# Fitting a helical minibinder to a surface of mixed charge and grease

How can a small protein cover exposed hydrophobic side chains while satisfying the charges scattered among them? That is the problem posed by this site on methylphosphotriester-DNA--protein-cysteine S-methyltransferase from Bacillales, where aromatic and aliphatic residues lie alongside acidic and basic ones.

The target sequence is: MKEEFWKAIVECDPNYDQLFFYGLSTTGIFCKPSCKSRTPKREHVKIYYAASDAIAAGFRPCKRCRPSEPTWKSAEEDAATRLLEMIHDCYNQPVTLREMASRLYVSPFYLQRCFSRCMKITPGKYLTRIRIDEAKKQLLETDRNVSMIASRVGFRNSAYFAAVFQKETGCTPTQYRLQQKKQGKTGTTR

The starting minibinder, 63 residues long, is: NEEELERLLREIRRAVESKLKYKRKLKKQKAEKQMEDSYFKIHSKKFKIRKLSREYREAVAAQ

In silico complex, binder last:
Amino acid sequence: MKEEFWKAIVECDPNYDQLFFYGLSTTGIFCKPSCKSRTPKREHVKIYYAASDAIAAGFRPCKRCRPSEPTWKSAEEDAATRLLEMIHDCYNQPVTLREMASRLYVSPFYLQRCFSRCMKITPGKYLTRIRIDEAKKQLLETDRNVSMIASRVGFRNSAYFAAVFQKETGCTPTQYRLQQKKQGKTGTTR
Amino acid sequence: NEEELERLLREIRRAVESKLKYKRKLKKQKAEKQMEDSYFKIHSKKFKIRKLSREYREAVAAQ
Repeated sequence: MKEEFWKAIVECDPNYDQLFFYGLSTTGIFCKPSCKSRTPKREHVKIYYAASDAIAAGFRPCKRCRPSEPTWKSAEEDAATRLLEMIHDCYNQPVTLREMASRLYVSPFYLQRCFSRCMKITPGKYLTRIRIDEAKKQLLETDRNVSMIASRVGFRNSAYFAAVFQKETGCTPTQYRLQQKKQGKTGTTR
Repeated sequence: NEEELERLLREIRRAVESKLKYKRKLKKQKAEKQMEDSYFKIHSKKFKIRKLSREYREAVAAQ
């Protein structure tokens, strides 16, 4: 068993609930890493990557954490999660909230409210931040001009991109590139 | 004269209140941006964890 998996079990870490399940030879049950049940002995733990594999091995689902049951989501949480995934898949396209809401079959106002309530940040600000973070990477890792980078990260207008970049980072795209490359050339890279 | 002094004090008070208003706006704007940065990081990392976990499970199943 990998040390990371054991640590997740001991700490009841929900960040690993999407990665694995564990079976307990002493009880014959399997659990999510986040299960609040008593911490098991390491020697009694078996790792499974699908609930069906744990069931096929003879383990029954824990009644406390219900590892074989889907996690209930409200309609608002489901809409917010679907928009989050779409943003990550499509950020580099020049999409609007209206277009994304159309693809999800909801109104833009409903979708914005769901996302903002669940995520504590608006969809527009989230999308902008994804695009700006990718632009920072391209400014440092390539010699592409600012207009090309703006297009590649999903902005239709390079002047608007430069304004948004300055608002988010405190400097222009050109200044960001020069500052970071100068630091990398004259000192230790970190 | 006393009327002019009262007018000047009123103007000073308005300027002080206006200055405090802008200070509050600036402090609020910084705090909101810091919170938005944190929520962005939390949700982008949660997405990354889910994606990598799926890729790991798929890689295990392919063995």

All structures and outcomes here come from computation, not from measurement. Each variant is made from the working design, the best one so far, and compared with it. Mutated positions always belong to the binder.

## K to R at position 41

Is K to R at position 41 bad news for binding? Yes, predicted binding suffers greatly.

K41, on the binder's second helix, only grazes the target's D133. Arginine keeps the positive charge, yet the variant cannot be placed reliably on the target. So faint a contact does not explain so large a loss.

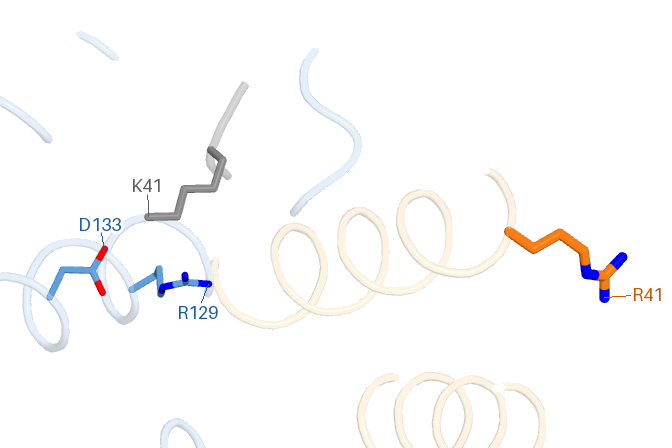
K to R at position 41, overlaid on the earlier pose near target R129 and D133, with the old side chain gray, the new one orange and target residues blue. Only one of the repeated predictions is pictured each time, with dashes for its possible hydrogen bonds; the description keeps to bonds found in a majority of the models.

## F to E at position 40

Is binding diminished by F to E at position 40? Yes, it is predicted to be sharply diminished.

F40, on the second helix, rests against the target's Y126, R129 and I130. With glutamate, no dependable complex emerges. A possible attraction to R129 apparently cannot repay the loss of a broad nonpolar ring.

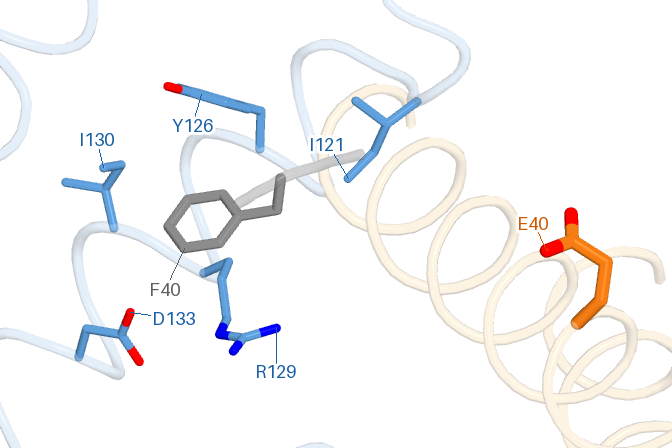
F to E at position 40, overlaid on the earlier pose near target Y126, R129 and I130.

## F to I at position 40

Before F to I at position 40 goes on an order sheet, does it hurt binding? Yes, modelled binding suffers badly.

Isoleucine is hydrophobic, but this variant also lacks a trustworthy placement. Greasiness alone seems insufficient: the target's Y126, R129 and I130 probably suit a flat ring better than a shorter, branched chain.

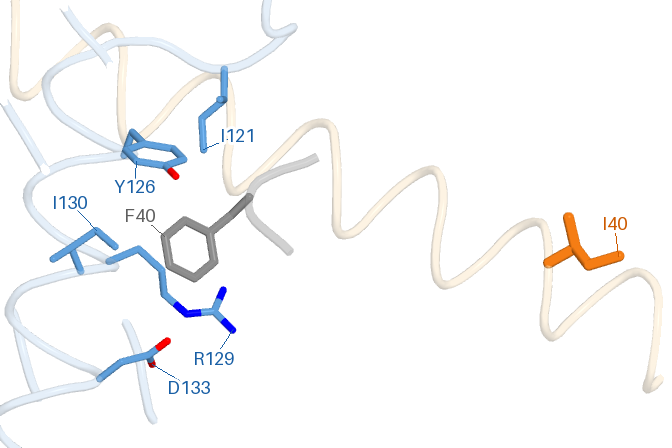
F to I at position 40, overlaid on the earlier pose near target Y126, R129 and I130.

## R to I at position 57

What would you expect from R to I at position 57? Expect much weaker binding.

R57, late in the second helix, hydrogen bonds to the backbone of the target's Q18 and lies against its L19 and Y49. Isoleucine has neither that reach nor a side-chain donor, which may be why the binder's position becomes uncertain.

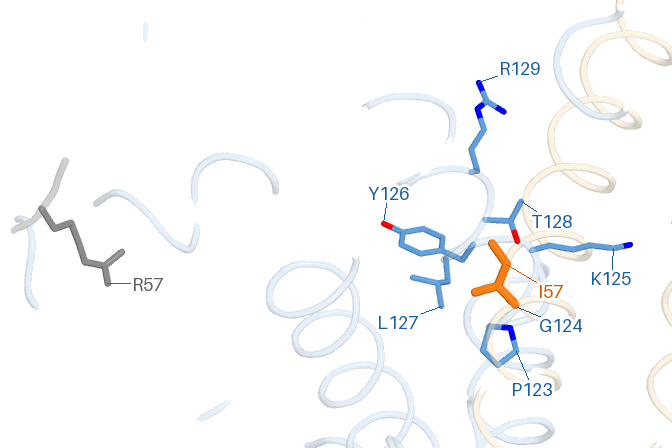
R to I at position 57, overlaid on the earlier pose, with target residues P123 through R129.

## Y to D at position 39

Does the variant with Y to D at position 39 bind more tightly or more loosely than the working design? More loosely, by prediction.

Y39, on the second helix, leans on the target's K120. Aspartate could in principle pair with that lysine, but no reliable arrangement appears. Covering the lysine's hydrocarbon stem may matter more than matching its charge.

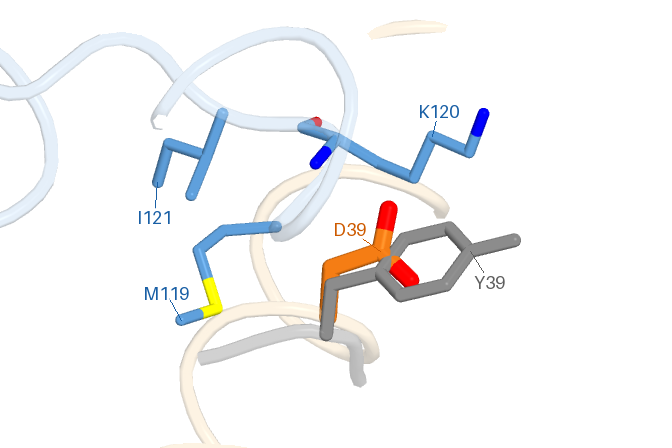
Y to D at position 39, with target M119, K120 and I121.

## R to W at position 57

Suppose someone swaps in R to W at position 57. Is that an upgrade? No, it is a large predicted downgrade.

Tryptophan offers ample surface for the target's L19 and Y49, yet the complex is left unresolved. Its rigid rings probably cannot follow arginine's path to the target's Q18 backbone. The starting sequence remains the working design.

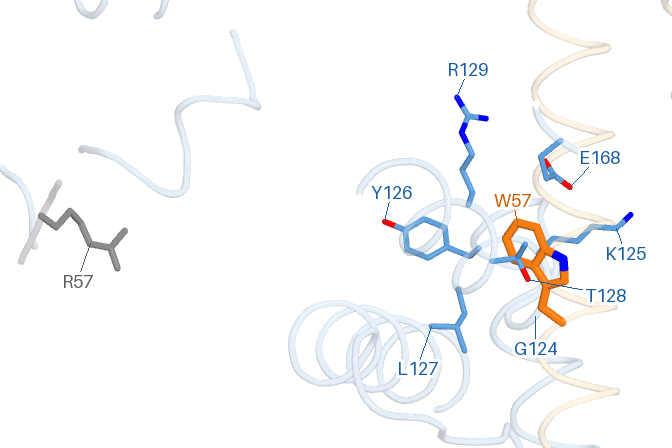
R to W at position 57, overlaid on the earlier pose, with target G124 through R129 and E168.

## K to Q at position 46

Frankly, is K to Q at position 46 bad news? No, good news: predicted binding rises greatly.

Neither residue makes a lasting target contact from this second-helix position. Elsewhere, binder R13 comes to rest on target E4, and binder R14 approaches the like-charged target R190. Removing a charge from a lysine-rich stretch may help the helices settle, though the contacts do not establish why the gain is so large. Q46 is carried forward.

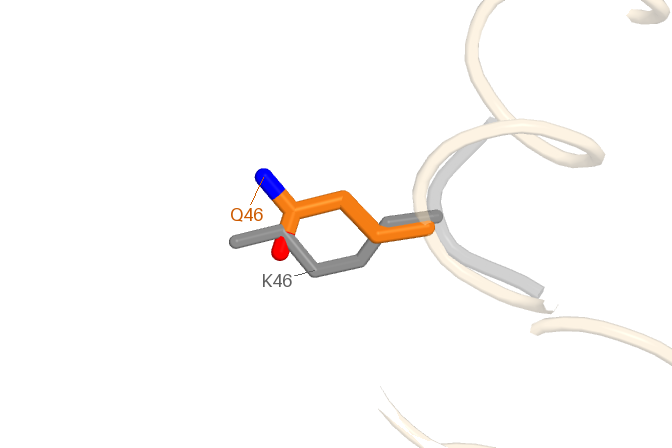
K to Q at position 46, with no target residue near enough to draw.

## L to K at position 20

Is binding diminished in the variant with L to K at position 20? No, computed binding is enhanced.

L20, on the first helix, merely brushes the target's N15. Lysine forms salt bridges with the target's E11 and D13, plausibly a better match for this acidic patch. Binder E6 loses its bridge to target K2, binder R13 stops resting on target E4, and binder R14 leaves target R190. K20 joins the working design.

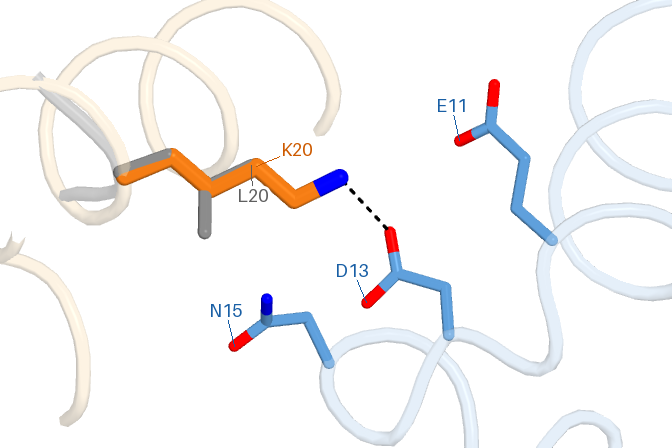
L to K at position 20, with target E11, D13 and N15.

## E to Y at position 36 and S to W at position 53

Before anyone orders E to Y at position 36 with S to W at position 53, does the pair hurt binding? Yes, predicted binding suffers severely.

Both lie on the second helix. Y36 trades a salt bridge with the target's K125 for packing against its K120 and K125. W53 keeps serine's contacts with target Q18 and L19, adding packing and a backbone hydrogen bond at target N15.

Binder E6 regains target K2, but binder F40 and K41 lose target D133, and binder R57 loses target L19. The added bulk may unseat the helix, though neither mutation can be blamed alone.

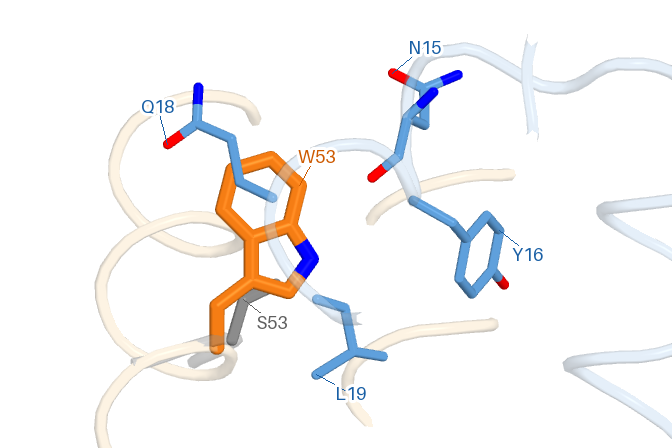
S to W at position 53, with target N15, Y16, Q18 and L19.

## H to I at position 43 and R to T at position 57

What would you expect from H to I at position 43 together with R to T at position 57? Expect far weaker binding.

In the middle of the second helix, I43 retains contact with the target's M119 and Y126 and adds its L84, but forfeits histidine's hydrogen bond to the M119 backbone. T57 keeps only target Y49. Although binder E6 regains its bridge to target K2, losing hydrogen bonds to the target backbone may cost more. The mutations' separate effects are unknown.

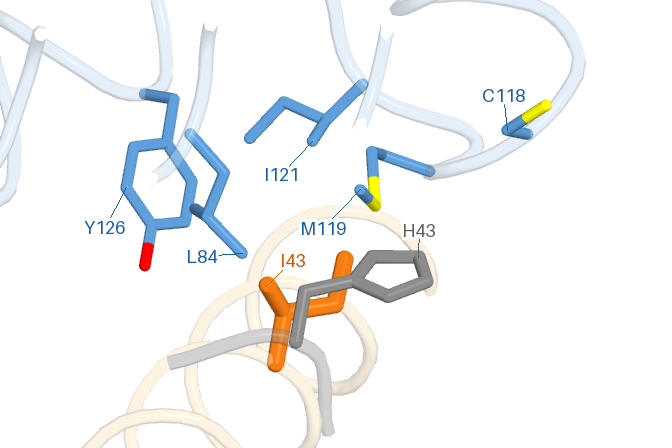
H to I at position 43, with target L84, M119 and Y126.

## R to M at position 13

Does R to M at position 13 make the binder hold more tightly or more loosely? Much more loosely, in the prediction.

R13, on the first helix, forms a salt bridge with the target's E4. Methionine is long but uncharged, and the variant finds no convincing position, suggesting that the charge helps anchor this helix.

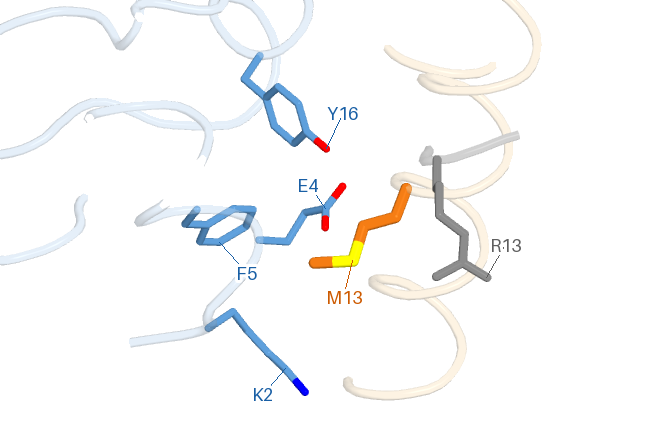
R to M at position 13, with target K2, E4, F5 and Y16.

## H to F at position 43 and A to V at position 59

Suppose H to F at position 43 and A to V at position 59 go in together. Is that an upgrade? Yes, a predicted upgrade.

F43 stays against the target's M119 but gives up the backbone hydrogen bond and the contact with target Y126. Binder F47 also loses target L84. Position 59, near the end of the second helix, has no persistent target contact before or after.

These contacts do not explain the gain, and neither mutation can take sole credit, but histidine's hydrogen bond appears dispensable. Both mutations are carried forward.

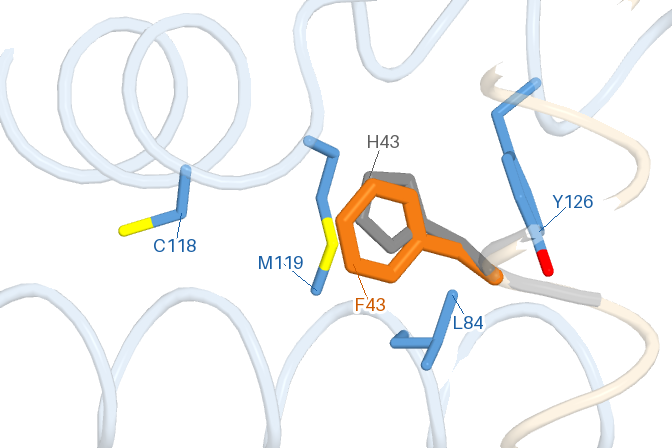
H to F at position 43, with target L84, C118, M119 and Y126.

## K to H at position 20 and Y to E at position 39

Is K to H at position 20 plus Y to E at position 39 bad news? Yes, computed binding suffers heavily.

The variant has no credible bound arrangement. Histidine, shorter and mostly neutral, is probably a poor partner for the target's E11 and D13, while glutamate removes the ring lying on its K120. Either change or both could be responsible.

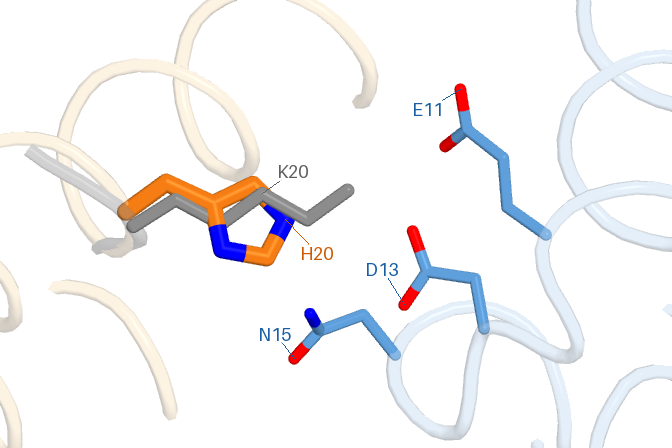
K to H at position 20, overlaid on the earlier pose near target E11, D13 and N15.

## F to Q at position 40

Is binding diminished by F to Q at position 40? Yes, modelled binding is greatly diminished.

Glutamine touches the target's M119 in place of its Y126, R129, I130 and D133. Binder E36 and D37 lose their salt bridges, binder S44 loses its hydrogen bond, and binder F43 picks up target A80, T81 and L84. The helix seems to slip. With acidic, branched and neutral polar replacements all faring poorly, the ring probably holds it in register.

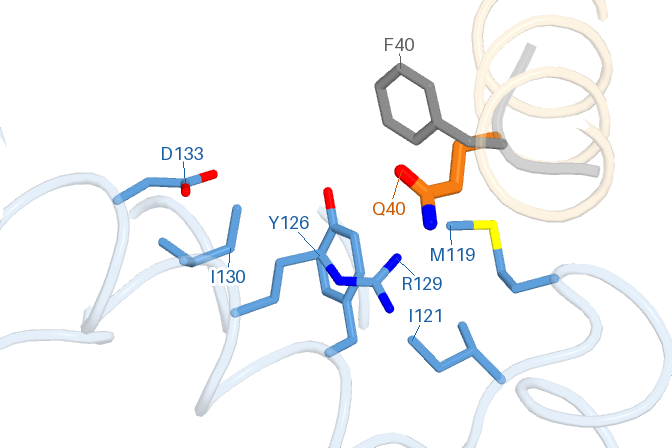
F to Q at position 40, with target M119, Y126, R129, I130 and D133.

## R to E at position 57

Before R to E at position 57 is ordered, does it hurt binding? Yes, predicted binding falls steeply.

Glutamate just skims the target's Q18, losing the hydrogen bond and the packing on its L19 and Y49. A carboxylate cannot donate to a backbone carbonyl, which likely contributes. Binder R50 also ends up near the like-charged target K73.

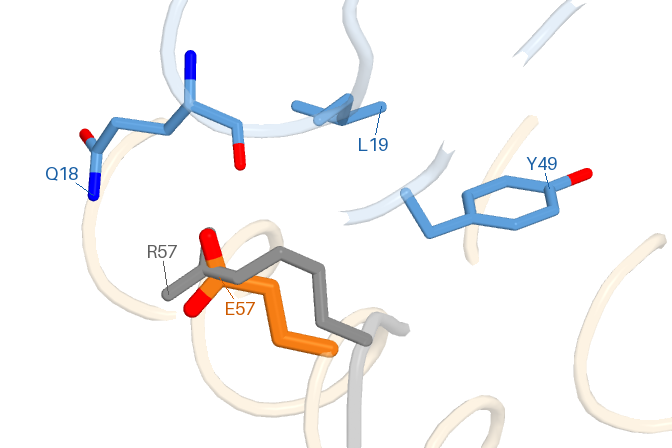
R to E at position 57, with target Q18, L19 and Y49.

## S to V at position 53

What would you expect from S to V at position 53? Expect weaker binding.

Valine touches the target's Q18 and L19, as serine does, but its surroundings shift. Binder I12, R50 and R57 lose their packing on target L19, Q18 and Y49, respectively. R57 gains a hydrogen bond to the Y49 backbone, and R50 nears target K73. A small residue may let its neighbors sit closer, a reading that also fits the tryptophan variant.

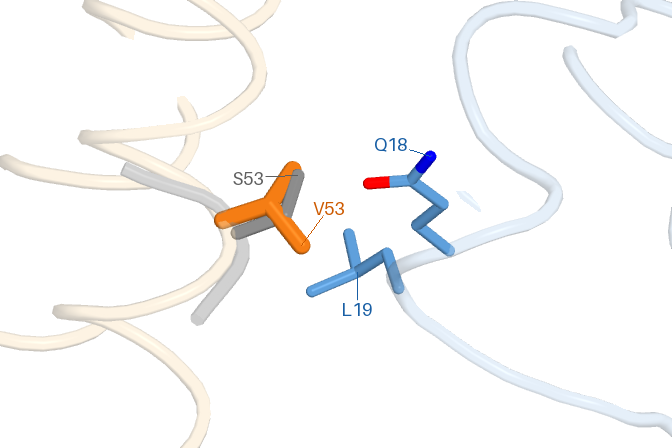
S to V at position 53, with target Q18 and L19.

## R to M at position 57

Does the variant with R to M at position 57 bind more tightly or more loosely than the working design? More loosely, as modelled.

Methionine keeps the target's L19 but loses its Y49 and the hydrogen bond to its Q18. Binder I12 also parts from L19. The setback is milder than with other replacements here, perhaps because a flexible, unbranched chain imitates arginine's stem.

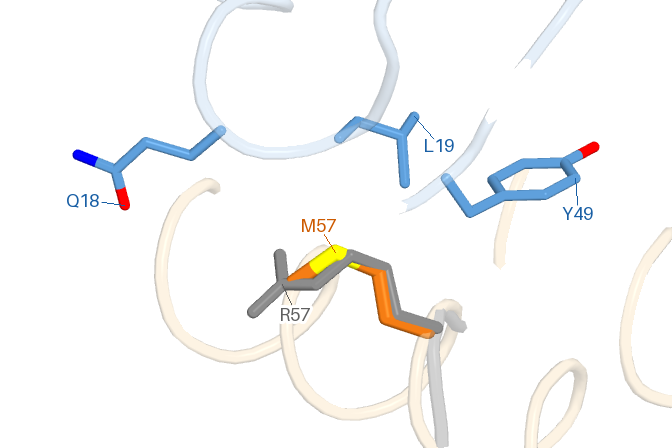
R to M at position 57, with target Q18, L19 and Y49.

## E to D at position 36

Suppose someone swaps in E to D at position 36. Is that an upgrade? No, it is a large computed downgrade.

Aspartate keeps the salt bridge to the target's K125 and adds a backbone hydrogen bond with its R129, but no longer lies along K125. Glutamate's extra length may allow a better fit, although the contacts hardly account for the size of the loss.

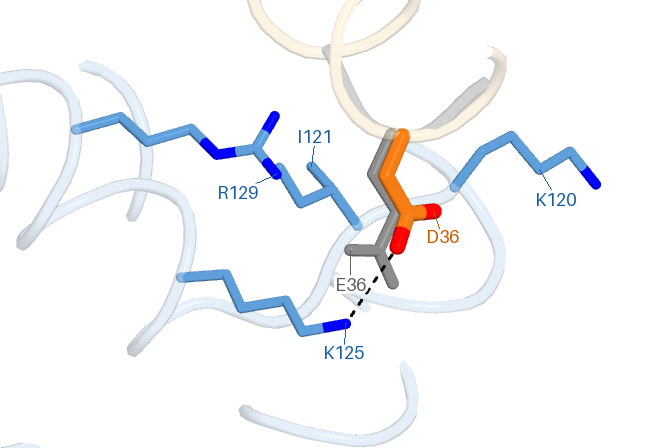
E to D at position 36, with target K120, I121, K125 and R129.

## The resulting design

The best design overall combines L to K at position 20, H to F at position 43, K to Q at position 46 and A to V at position 59. It is predicted to bind far better than the start, with a confidently modelled interface.

Its sequence is: NEEELERLLREIRRAVESKKKYKRKLKKQKAEKQMEDSYFKIFSKQFKIRKLSREYREVVAAQ

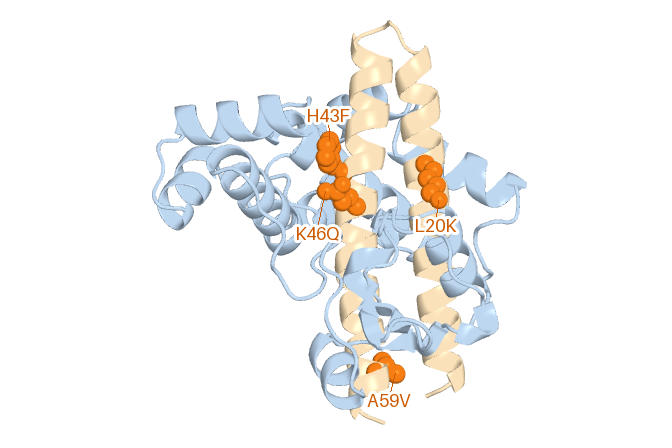
The whole final complex, with the target pale blue, the binder pale orange and side chains that differ from the start as orange spheres.

## What this target wants from a binder

The predictions favor a second helix anchored by an aromatic ring at position 40, against target Y126, R129 and I130, and by arginine at 57, reaching target Q18, L19 and Y49. Around these they favor glutamate at 36, tyrosine at 39, lysine at 41 and a small residue at 53. On the first helix, they favor positive charges at 13 and 20, facing target E4 and the E11 and D13 pair.

Glutamine is strongly preferred to lysine at 46 despite making no lasting contact, while binder F43 and V59 are supported only as a pair. Binder K33, D37, F47, R50 and Y56 also line the interface, but their preferences are untested.

The predictions argue against removing the ring at 40, replacing arginine at 13 or 57, placing an acid at 39 or adding bulk at 53. Even mutations that preserve charge at 36 and 41 are predicted to be costly, so length and shape deserve as much attention as charge.